The target is a periplasmic heavy metal sensor from Sulfuricurvum.

Target sequence: MKWTAIFITVLCLSGINPASADDDHRFPMDLHDLGLTKQQHRSVEEAMKEYQYSYRRFHHKSEKIQEEINALFLNSPFDSDAFRSKSLERERGSIEIQTRLFERIHAILTPEQKRRFVRHLEEWDSE

Starting nanobody, numbered sequentially along the chain: EVQLVESGGGLVQAGGSLRLSCVASGITIKGNSMAWYRQPPGNERDWVATIMNFLIIYADSVKGRFTVSRDNAKNTLYLQMNSLEPEDTATYYCWDFDNDIWGQGTLVTVSS

Modelled complex:
């Protein structure tokens, strides 16, 4: 059983305008829309290759952590501290990989491109 | 059973277009990081594009010609390929990062 695939659905009551959180129509930002130079494109491609390699390596470790989490759920009594600690260990690994990707993207982008990037993220997060 | 199944490949003339589909079953792809890869005959798999929850990134060789999209209602990832070149000839695979699964691939042949 993969706990990372468990989706937590939060019921949102809206009397006026139904929230679109249940039906995600948000469009992801295309990084190329920032007007990347040819050198920036190459640098982004290198960053993506490293990210994908790191993510594959982490997945193998992550499956082992998931097995430990599953074992904790089968035990009695439920050890919530251990369960929380293992769950956080997995999330930390994912966050570190993503942080390294955005550190590299940040180093590639100009100040104006960074502002456009954040603007797109804000539009994506609205609604 | 969890699987990804690609389709939509075939023979097309240079300058043409194709749309590939990657249909997932046994998992929900909404919000997952996913990628398209391709393997030219006799070569290693090359990265084509990645879609994350908030970001799409393309390889330089396909930018402006290829577009990734996702239809969550159909649990399907798409690759729209325009202005195809013979160098785009490859077997195309989709990959789900979160579940670390690959499809079996669909062959695209672009003739000059």
């Amino acid at each position: 059983m993969k706990w990372t695939a468990i989706f937590i659905t939060v019921l949102c009551l809206s009397g006026i305008n139904p929230a679109s959180a249940d039906d995600d129509h948000r469009f992801p930002m295309d990084l190329h829309d920032l007007g990347l130079t040819k050198q920036q494109h190459r640098s982004v491609e290198e960053a993506m290759k490293e990210y994908q390699y790191s993510y594959r390596r982490f997945h193998h470790k992550s499956e082992k952590i998931q097995e430990e989490i599953n074992a904790l759920f089968l035990n009695s009594p439920f050890d919530s501290d251990a369960f929380r600690s293992k769950s956080l260990e997995r999330e930390r690994g994912s966050i570190e990989i993503q942080t390294r990707l955005f550190e590299r993207i940040h180093a590639i982008l100009t100040p104006e491109q960074k502002r456009r990037f954040v603007r797109h993220l804000e539009e994506w997060d609205s609604e | 059973e969890v699987q990804l199944v690609e389709s939509g490949g075939g023979l097309v003339q240079a300058g043409g277009s194709l749309r590939l589909s990657c249909v997932a079953s046994g998992i929900t792809i909404k919000g997952n990081s996913m990628a398209w890869y391709r393997q030219p005959p006799g070569n290693e798999r090359d990265w084509v594009a990645t879609i994350m929850n908030f970001l799409i990134i393309y390889a330089d060789s396909v930018k402006g010609r290829f577009t990734v999209s996702r239809d969550n209602a159909k649990n399907t990832l798409y690759l729209q390929m325009n202005s195809l070149e013979p160098e785009d000839t490859a077997t195309y695979y989709c990959w789900d990062f979160d579940n670390d699964i690959w499809g079996q691939g669909t062959l695209v042949t672009v003739s000059s």

Every structure and binding outcome here is a computational prediction, and none comes from an experiment.

Step 1 is N99E, in the binder's CDR3 loop, where Asn99 only grazes the target's His59. Going by the prediction, N99E probably leaves the binder holding the target about as tightly. The glutamate brushes target Lys2 and His59, apparently too lightly for its charge to matter. Asn99 stays.

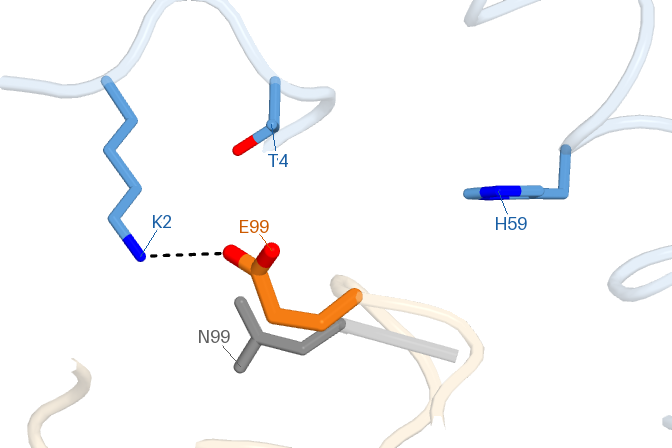
N99E, with the old side chain in gray, the new one in orange, and target Lys2, Thr4 and His59 in blue. The close-ups each come from a single predicted structure, whose polar contacts are dashed; the discussion ignores those that don't recur across predictions.

Step 2, D98T, changes the neighboring aspartate, which hydrogen-bonds to Tyr55 on a target helix. Computationally, the binder carrying D98T binds favorably compared with the running best. Threonine rests against Tyr55 and makes a backbone hydrogen bond to target His59, while the binder's Asp100 gains contact with target Arg56. A small, neutral side chain may suit the tyrosine ring better than a charged one. D98T is carried forward.

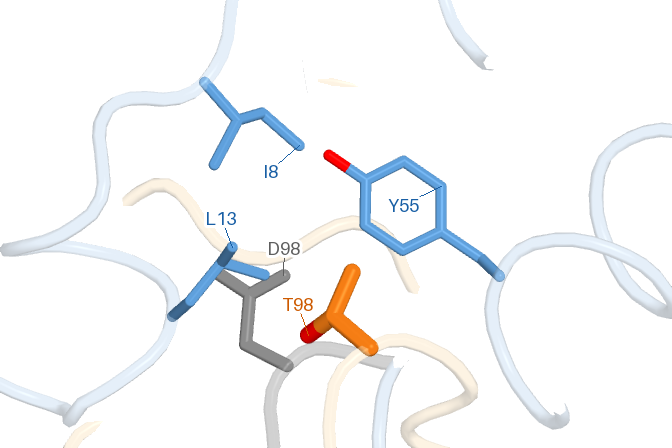
D98T beside target Ile8, Leu13 and Tyr55.

Step 3 is Y58L in CDR2. The binder's Tyr58 lies against target Asp30 and His32, with a backbone hydrogen bond to His41. With Y58L, the binder ends up with about the same predicted binding as before. Leucine loses Asp30 but still touches His32 and has backbone bonds to both histidines, which suggests the aromatic ring is dispensable. The running best keeps its tyrosine.

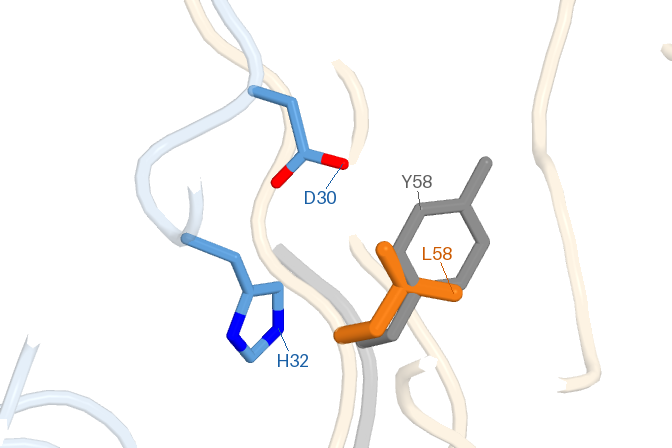
Y58L with target Asp30 and His32.

Step 4, F54V, shrinks a CDR2 residue that touches target Ile6, Leu121 and Trp124 and pairs its backbone with Met29. The thing to know about F54V is that it weakens the modelled interaction. Valine keeps all those partners, so no missing contact explains the drop. Perhaps it fills this hydrophobic space less fully than a broad ring does. Phe54 stays.

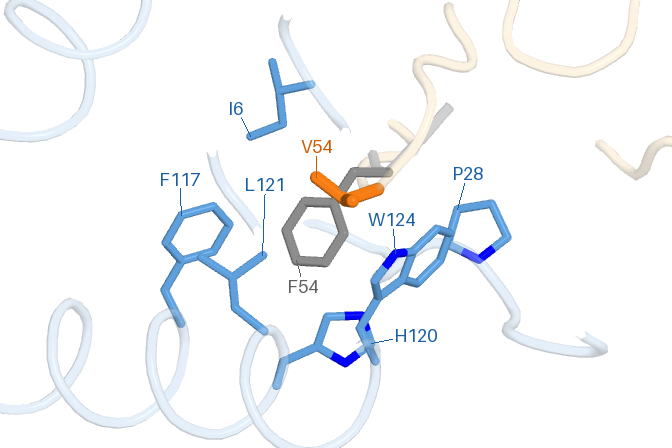
F54V among target residues including Ile6, Leu121 and Trp124.

Step 5 combines L55I/F97E/D100Y. In CDR2, Leu55 touches target Met29 and Leu31. In CDR3, Phe97 sits against target Tyr51, Gln52 and Tyr55, and Asp100 against Arg56 and His59. Predicted binding with L55I/F97E/D100Y worsens sharply, and the set is dropped. The variant has no reliable pose from which to read contacts. Placing a charged glutamate against two tyrosine rings could be costly, but any of the three mutations might contribute.

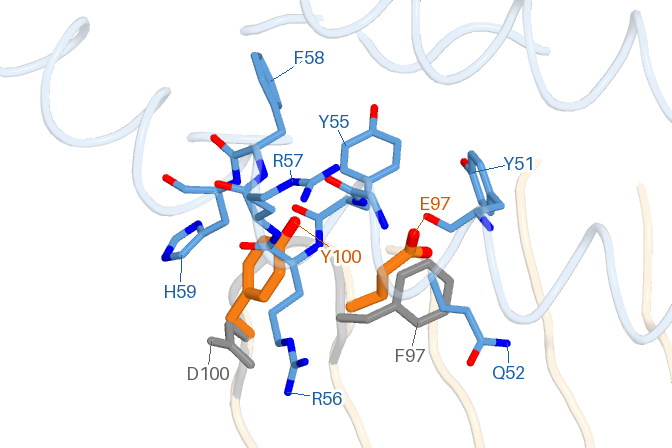
F97E and D100Y laid onto the earlier design's pose, near target Tyr51, Gln52, Tyr55, Arg56 and His59.

Step 6, K30N/L55F/T98N, spans all three CDRs. The binder's Lys30 touches target Asp22 and has a backbone hydrogen bond to Asn17. Its Leu55 meets target Met29 and Leu31, and its Thr98 meets target Tyr55 and His59. I'd call this trio a predicted loser for binding. The pose is again too uncertain to describe, so the contacts offer no explanation and no single mutation can be blamed. None is kept.

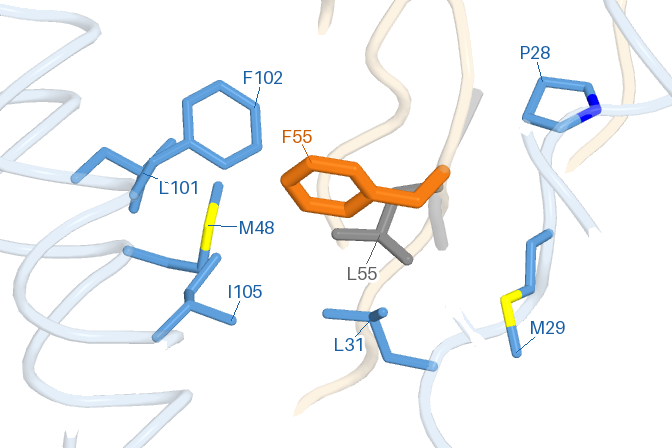
L55F amid target residues including Met29, Leu31, Met48 and Phe102.

Step 7, I57V, trims a methyl group from a CDR2 side chain nestled against target Leu31, Val44 and Met48. The calculation says I57V probably leaves the binder gripping more tightly. Valine retains Leu31 and Met48, lets go of Val44 and adds nothing, so the contacts don't account for the gain. The smaller residue may simply fit with less strain. I57V joins D98T in the running best.

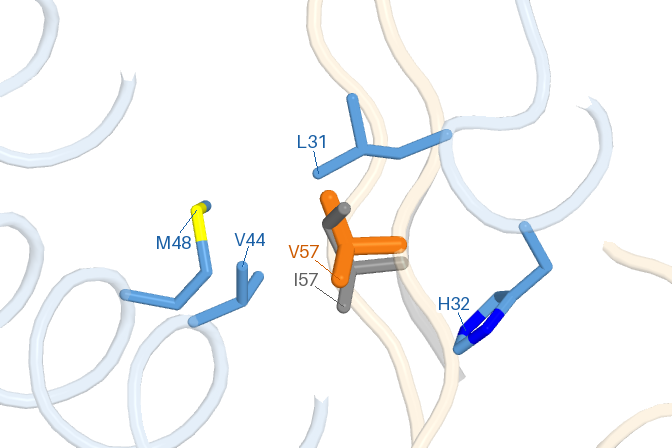
I57V with target Leu31, His32, Val44 and Met48.

Step 8, F97Y, adds a hydroxyl to the CDR3 ring that lies against target Tyr51, Gln52 and Tyr55. Computationally, this binder compares very unfavorably with the running best. Tyr97 keeps both tyrosines but loses Gln52, and other contacts go too, including binder Met52 with target Met48 and binder Trp95 with target Tyr53. The site may have no room or partner for the hydroxyl, forcing the binder to shift. The mutation is discarded.

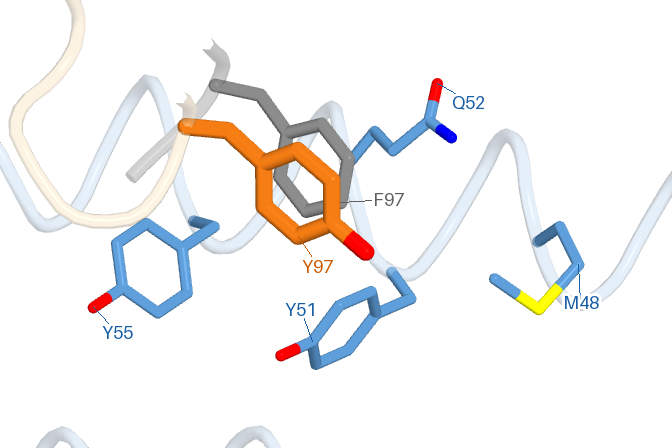
F97Y with target Met48, Tyr51, Gln52 and Tyr55.

Step 9, F97L, offers that same target patch of Tyr51, Gln52 and Tyr55 a smaller, nonaromatic side chain. As for F97L, the binder is expected to bind about as well as before. Leucine holds Tyr51 and Gln52 but gives up Tyr55, and the binder's Ser33 gains a hydrogen bond to target Tyr51. Position 97 seems to need a nonpolar group that fits more than it needs a ring. Phe97 remains.

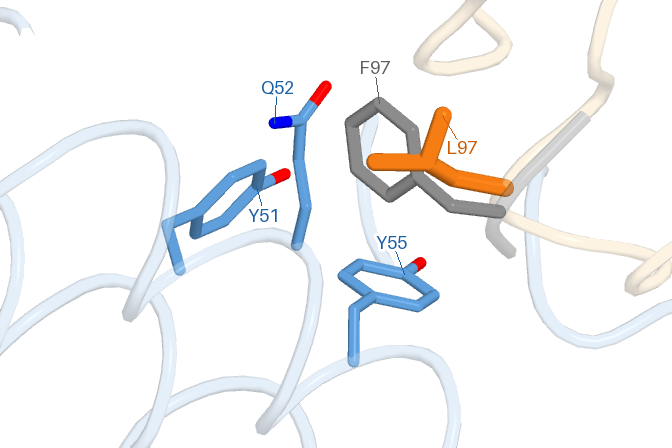
F97L against target Tyr51, Gln52 and Tyr55.

Step 10 is N32Y/I56Y/Y58R. Asn32, in CDR1, has no consistent partner. In CDR2, Ile56 touches target Pro28 and pairs its backbone with Met29 and Leu31, while Tyr58 leans on target Asp30 and His32. What matters about this combination is that it strengthens the predicted interaction, and all three mutations are carried forward.

The binder's Tyr32 now reaches target Asn17. Its Tyr56 preserves the backbone pairing and spreads over Phe27, Pro28 and Asp30 in a target loop, and its Arg58 forms a salt bridge with that same Asp30. Broader coverage and a complementary charge are both plausible benefits, though this step alone can't divide the credit.

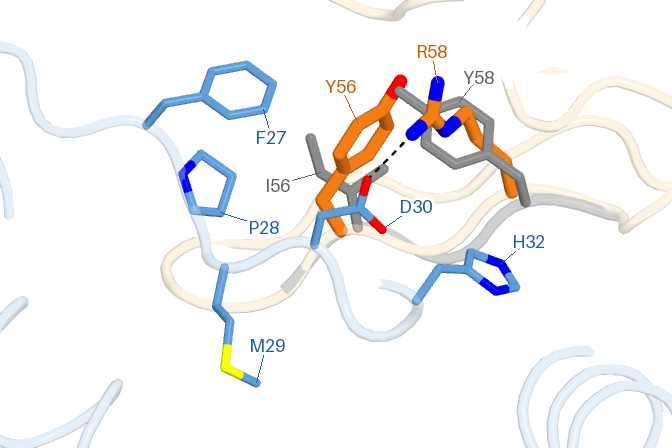
I56Y and Y58R along target Phe27, Pro28, Met29, Asp30 and His32.

Step 11, T98Y, enlarges the CDR3 threonine resting on target Tyr55. Computed binding with T98Y worsens. Yet the tyrosine touches target Tyr55, Phe58, His59 and Ser62, with hydrogen bonds to the last two. Meanwhile, the binder's Ile51 and Tyr56 both lose target Phe27, so making room for bulk in CDR3 may disturb the fit of CDR2. Thr98 is retained.

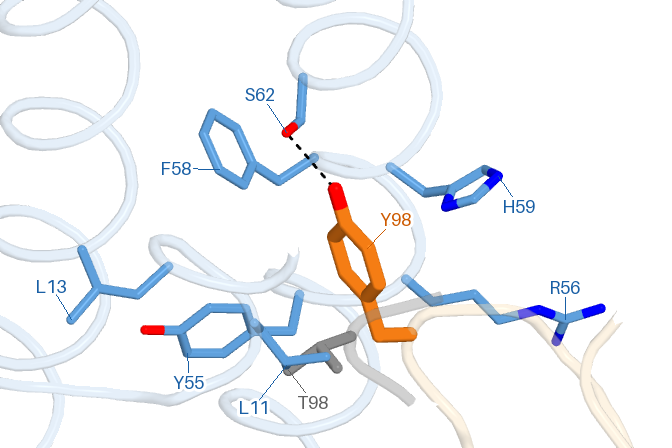
T98Y near target residues including Tyr55, Phe58, His59 and Ser62.

Step 12 is D100I. The binder's Asp100, in CDR3, lies against target Arg56 and His59 and forms a salt bridge with the arginine. On the prediction, I'd call D100I a heavy loser for binding. No trustworthy pose emerges, but isoleucine cannot make a salt bridge, and a greasy group beside an unpaired positive charge is a likely penalty. Asp100 stays.

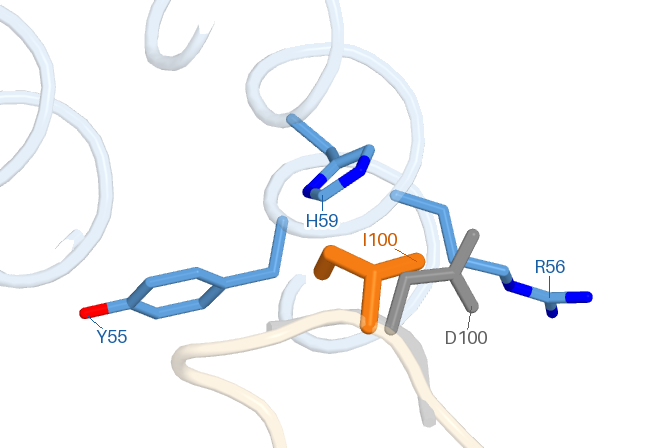
D100I with target Tyr55, Arg56 and His59.

Step 13, T28S/I29A/G31L, reworks CDR1. The binder's Thr28 has a backbone hydrogen bond to target Asn17, which its Ile29 and Gly31 only skim. As modelled, these mutations probably leave the binder holding on less tightly. None of the new residues keeps a stable contact, and the binder's Trp47 and Phe97 lose target Met48 and Tyr55, respectively. New CDR2 contacts with target Thr9 and Val10 apparently don't compensate. The loop may have changed shape, and the set is left behind.

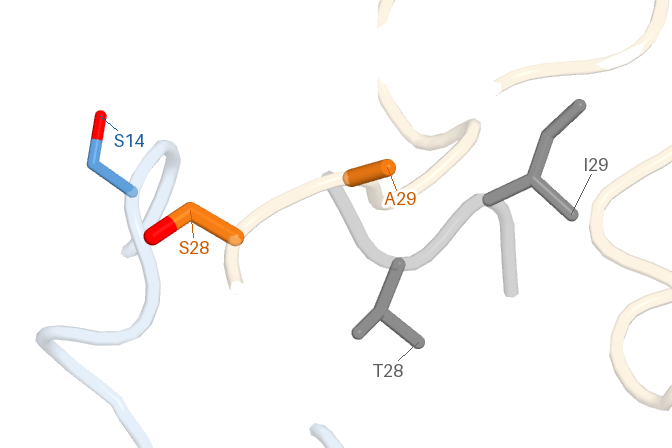
T28S and I29A near target Ser14, with the old binder laid onto the new pose.

Step 14, Y32W, puts a larger ring where the binder's Tyr32 touches target Asn17. In the computation, the binder carrying Y32W binds less favorably than the running best. Tryptophan finds no lasting partner, and target His41 trades its backbone hydrogen bonds with binder Arg58 and Asp60 for a bond with Lys63. The indole may be too bulky to settle where tyrosine does. Tyr32 is kept.

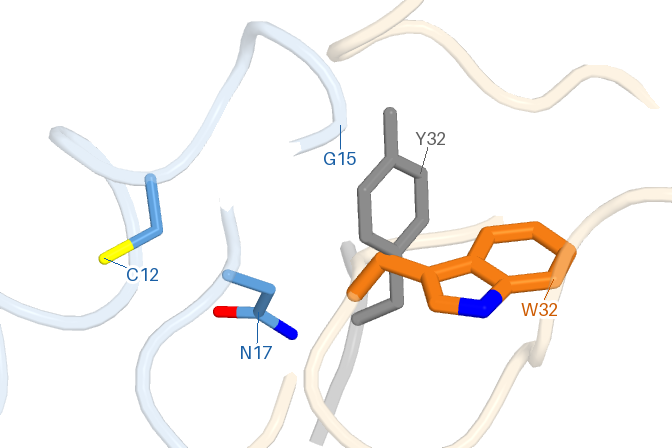
Y32W with target Cys12, Gly15 and Asn17.

Step 15 is F54L/Y56S/A59I, all in CDR2. Phe54 touches target Ile6, Phe102 and Trp124, Tyr56 covers target Phe27, Pro28 and Asp30, and Ala59 just reaches target His41 and Glu45. With these three, the binder ends up with far worse predicted binding, and none is adopted. It can't be placed on the target with confidence. Removing two aromatic rings could strip away much of the packing, though crowding from Ile59 is also possible.

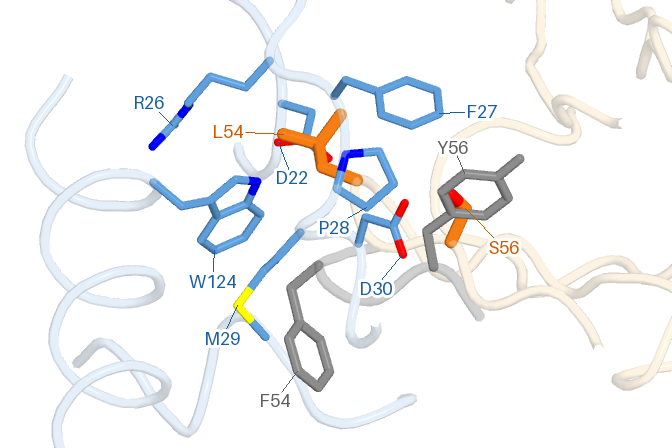
F54L and Y56S laid onto the earlier design's pose, near target Phe27, Pro28, Met29, Asp30 and Trp124.

Step 16, R58Y, restores the original tyrosine in place of the CDR2 arginine that pairs with target Asp30. The thing to know about R58Y is that it greatly weakens the predicted interaction. Tyrosine touches target Asp30 and His32, but the salt bridge is gone. The binder's Ile51 and Tyr56 also lose target Phe27, and Ile51 loses Pro28. This reversal isolates one part of step 10: with Tyr32 and Tyr56 present, Arg58 matters a great deal, probably because the charge pair steadies the target loop against CDR2. Arg58 stays.

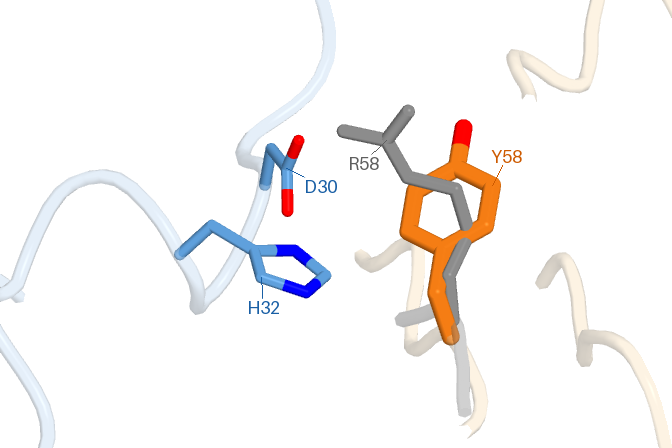
R58Y beside target Asp30 and His32.

The best design overall is the one from step 10, carrying N32Y/I56Y/I57V/Y58R/D98T. It is predicted to bind far better than the starting nanobody, with moderate confidence in the modelled interface.

Final sequence: EVQLVESGGGLVQAGGSLRLSCVASGITIKGYSMAWYRQPPGNERDWVATIMNFLYVRADSVKGRFTVSRDNAKNTLYLQMNSLEPEDTATYYCWDFTNDIWGQGTLVTVSS

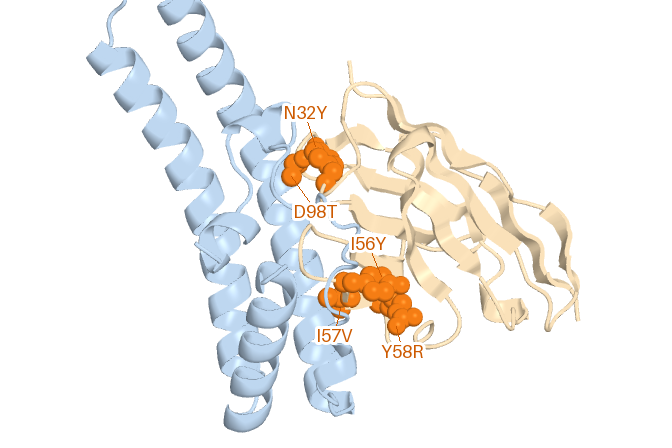
The whole final complex, with the target in pale blue, the binder in pale orange and the side chains that differ from the start as orange spheres.

So what does this target want from a binder? The predictions favor a CDR2 that pairs its backbone with target Met29 and Leu31 and brings a positive charge, Arg58, to target Asp30. On the hydrophobic surfaces nearby, they prefer phenylalanine to valine at binder position 54, but valine to isoleucine at 57, so size has to be judged site by site. Tyrosines at binder positions 32 and 56 belong to the favored combination, although neither was introduced alone.

Along the target helix from Tyr51 to His59, the predictions favor a CDR3 with nonpolar phenylalanine or leucine at 97, a compact, neutral threonine at 98, and a negative aspartate at 100 facing target Arg56. They argue against a hydroxyl on the ring at 97, a bulky tyrosine at 98, tryptophan at 32, the combined rewrite of CDR1 positions 28, 29 and 31, and giving up either salt bridge.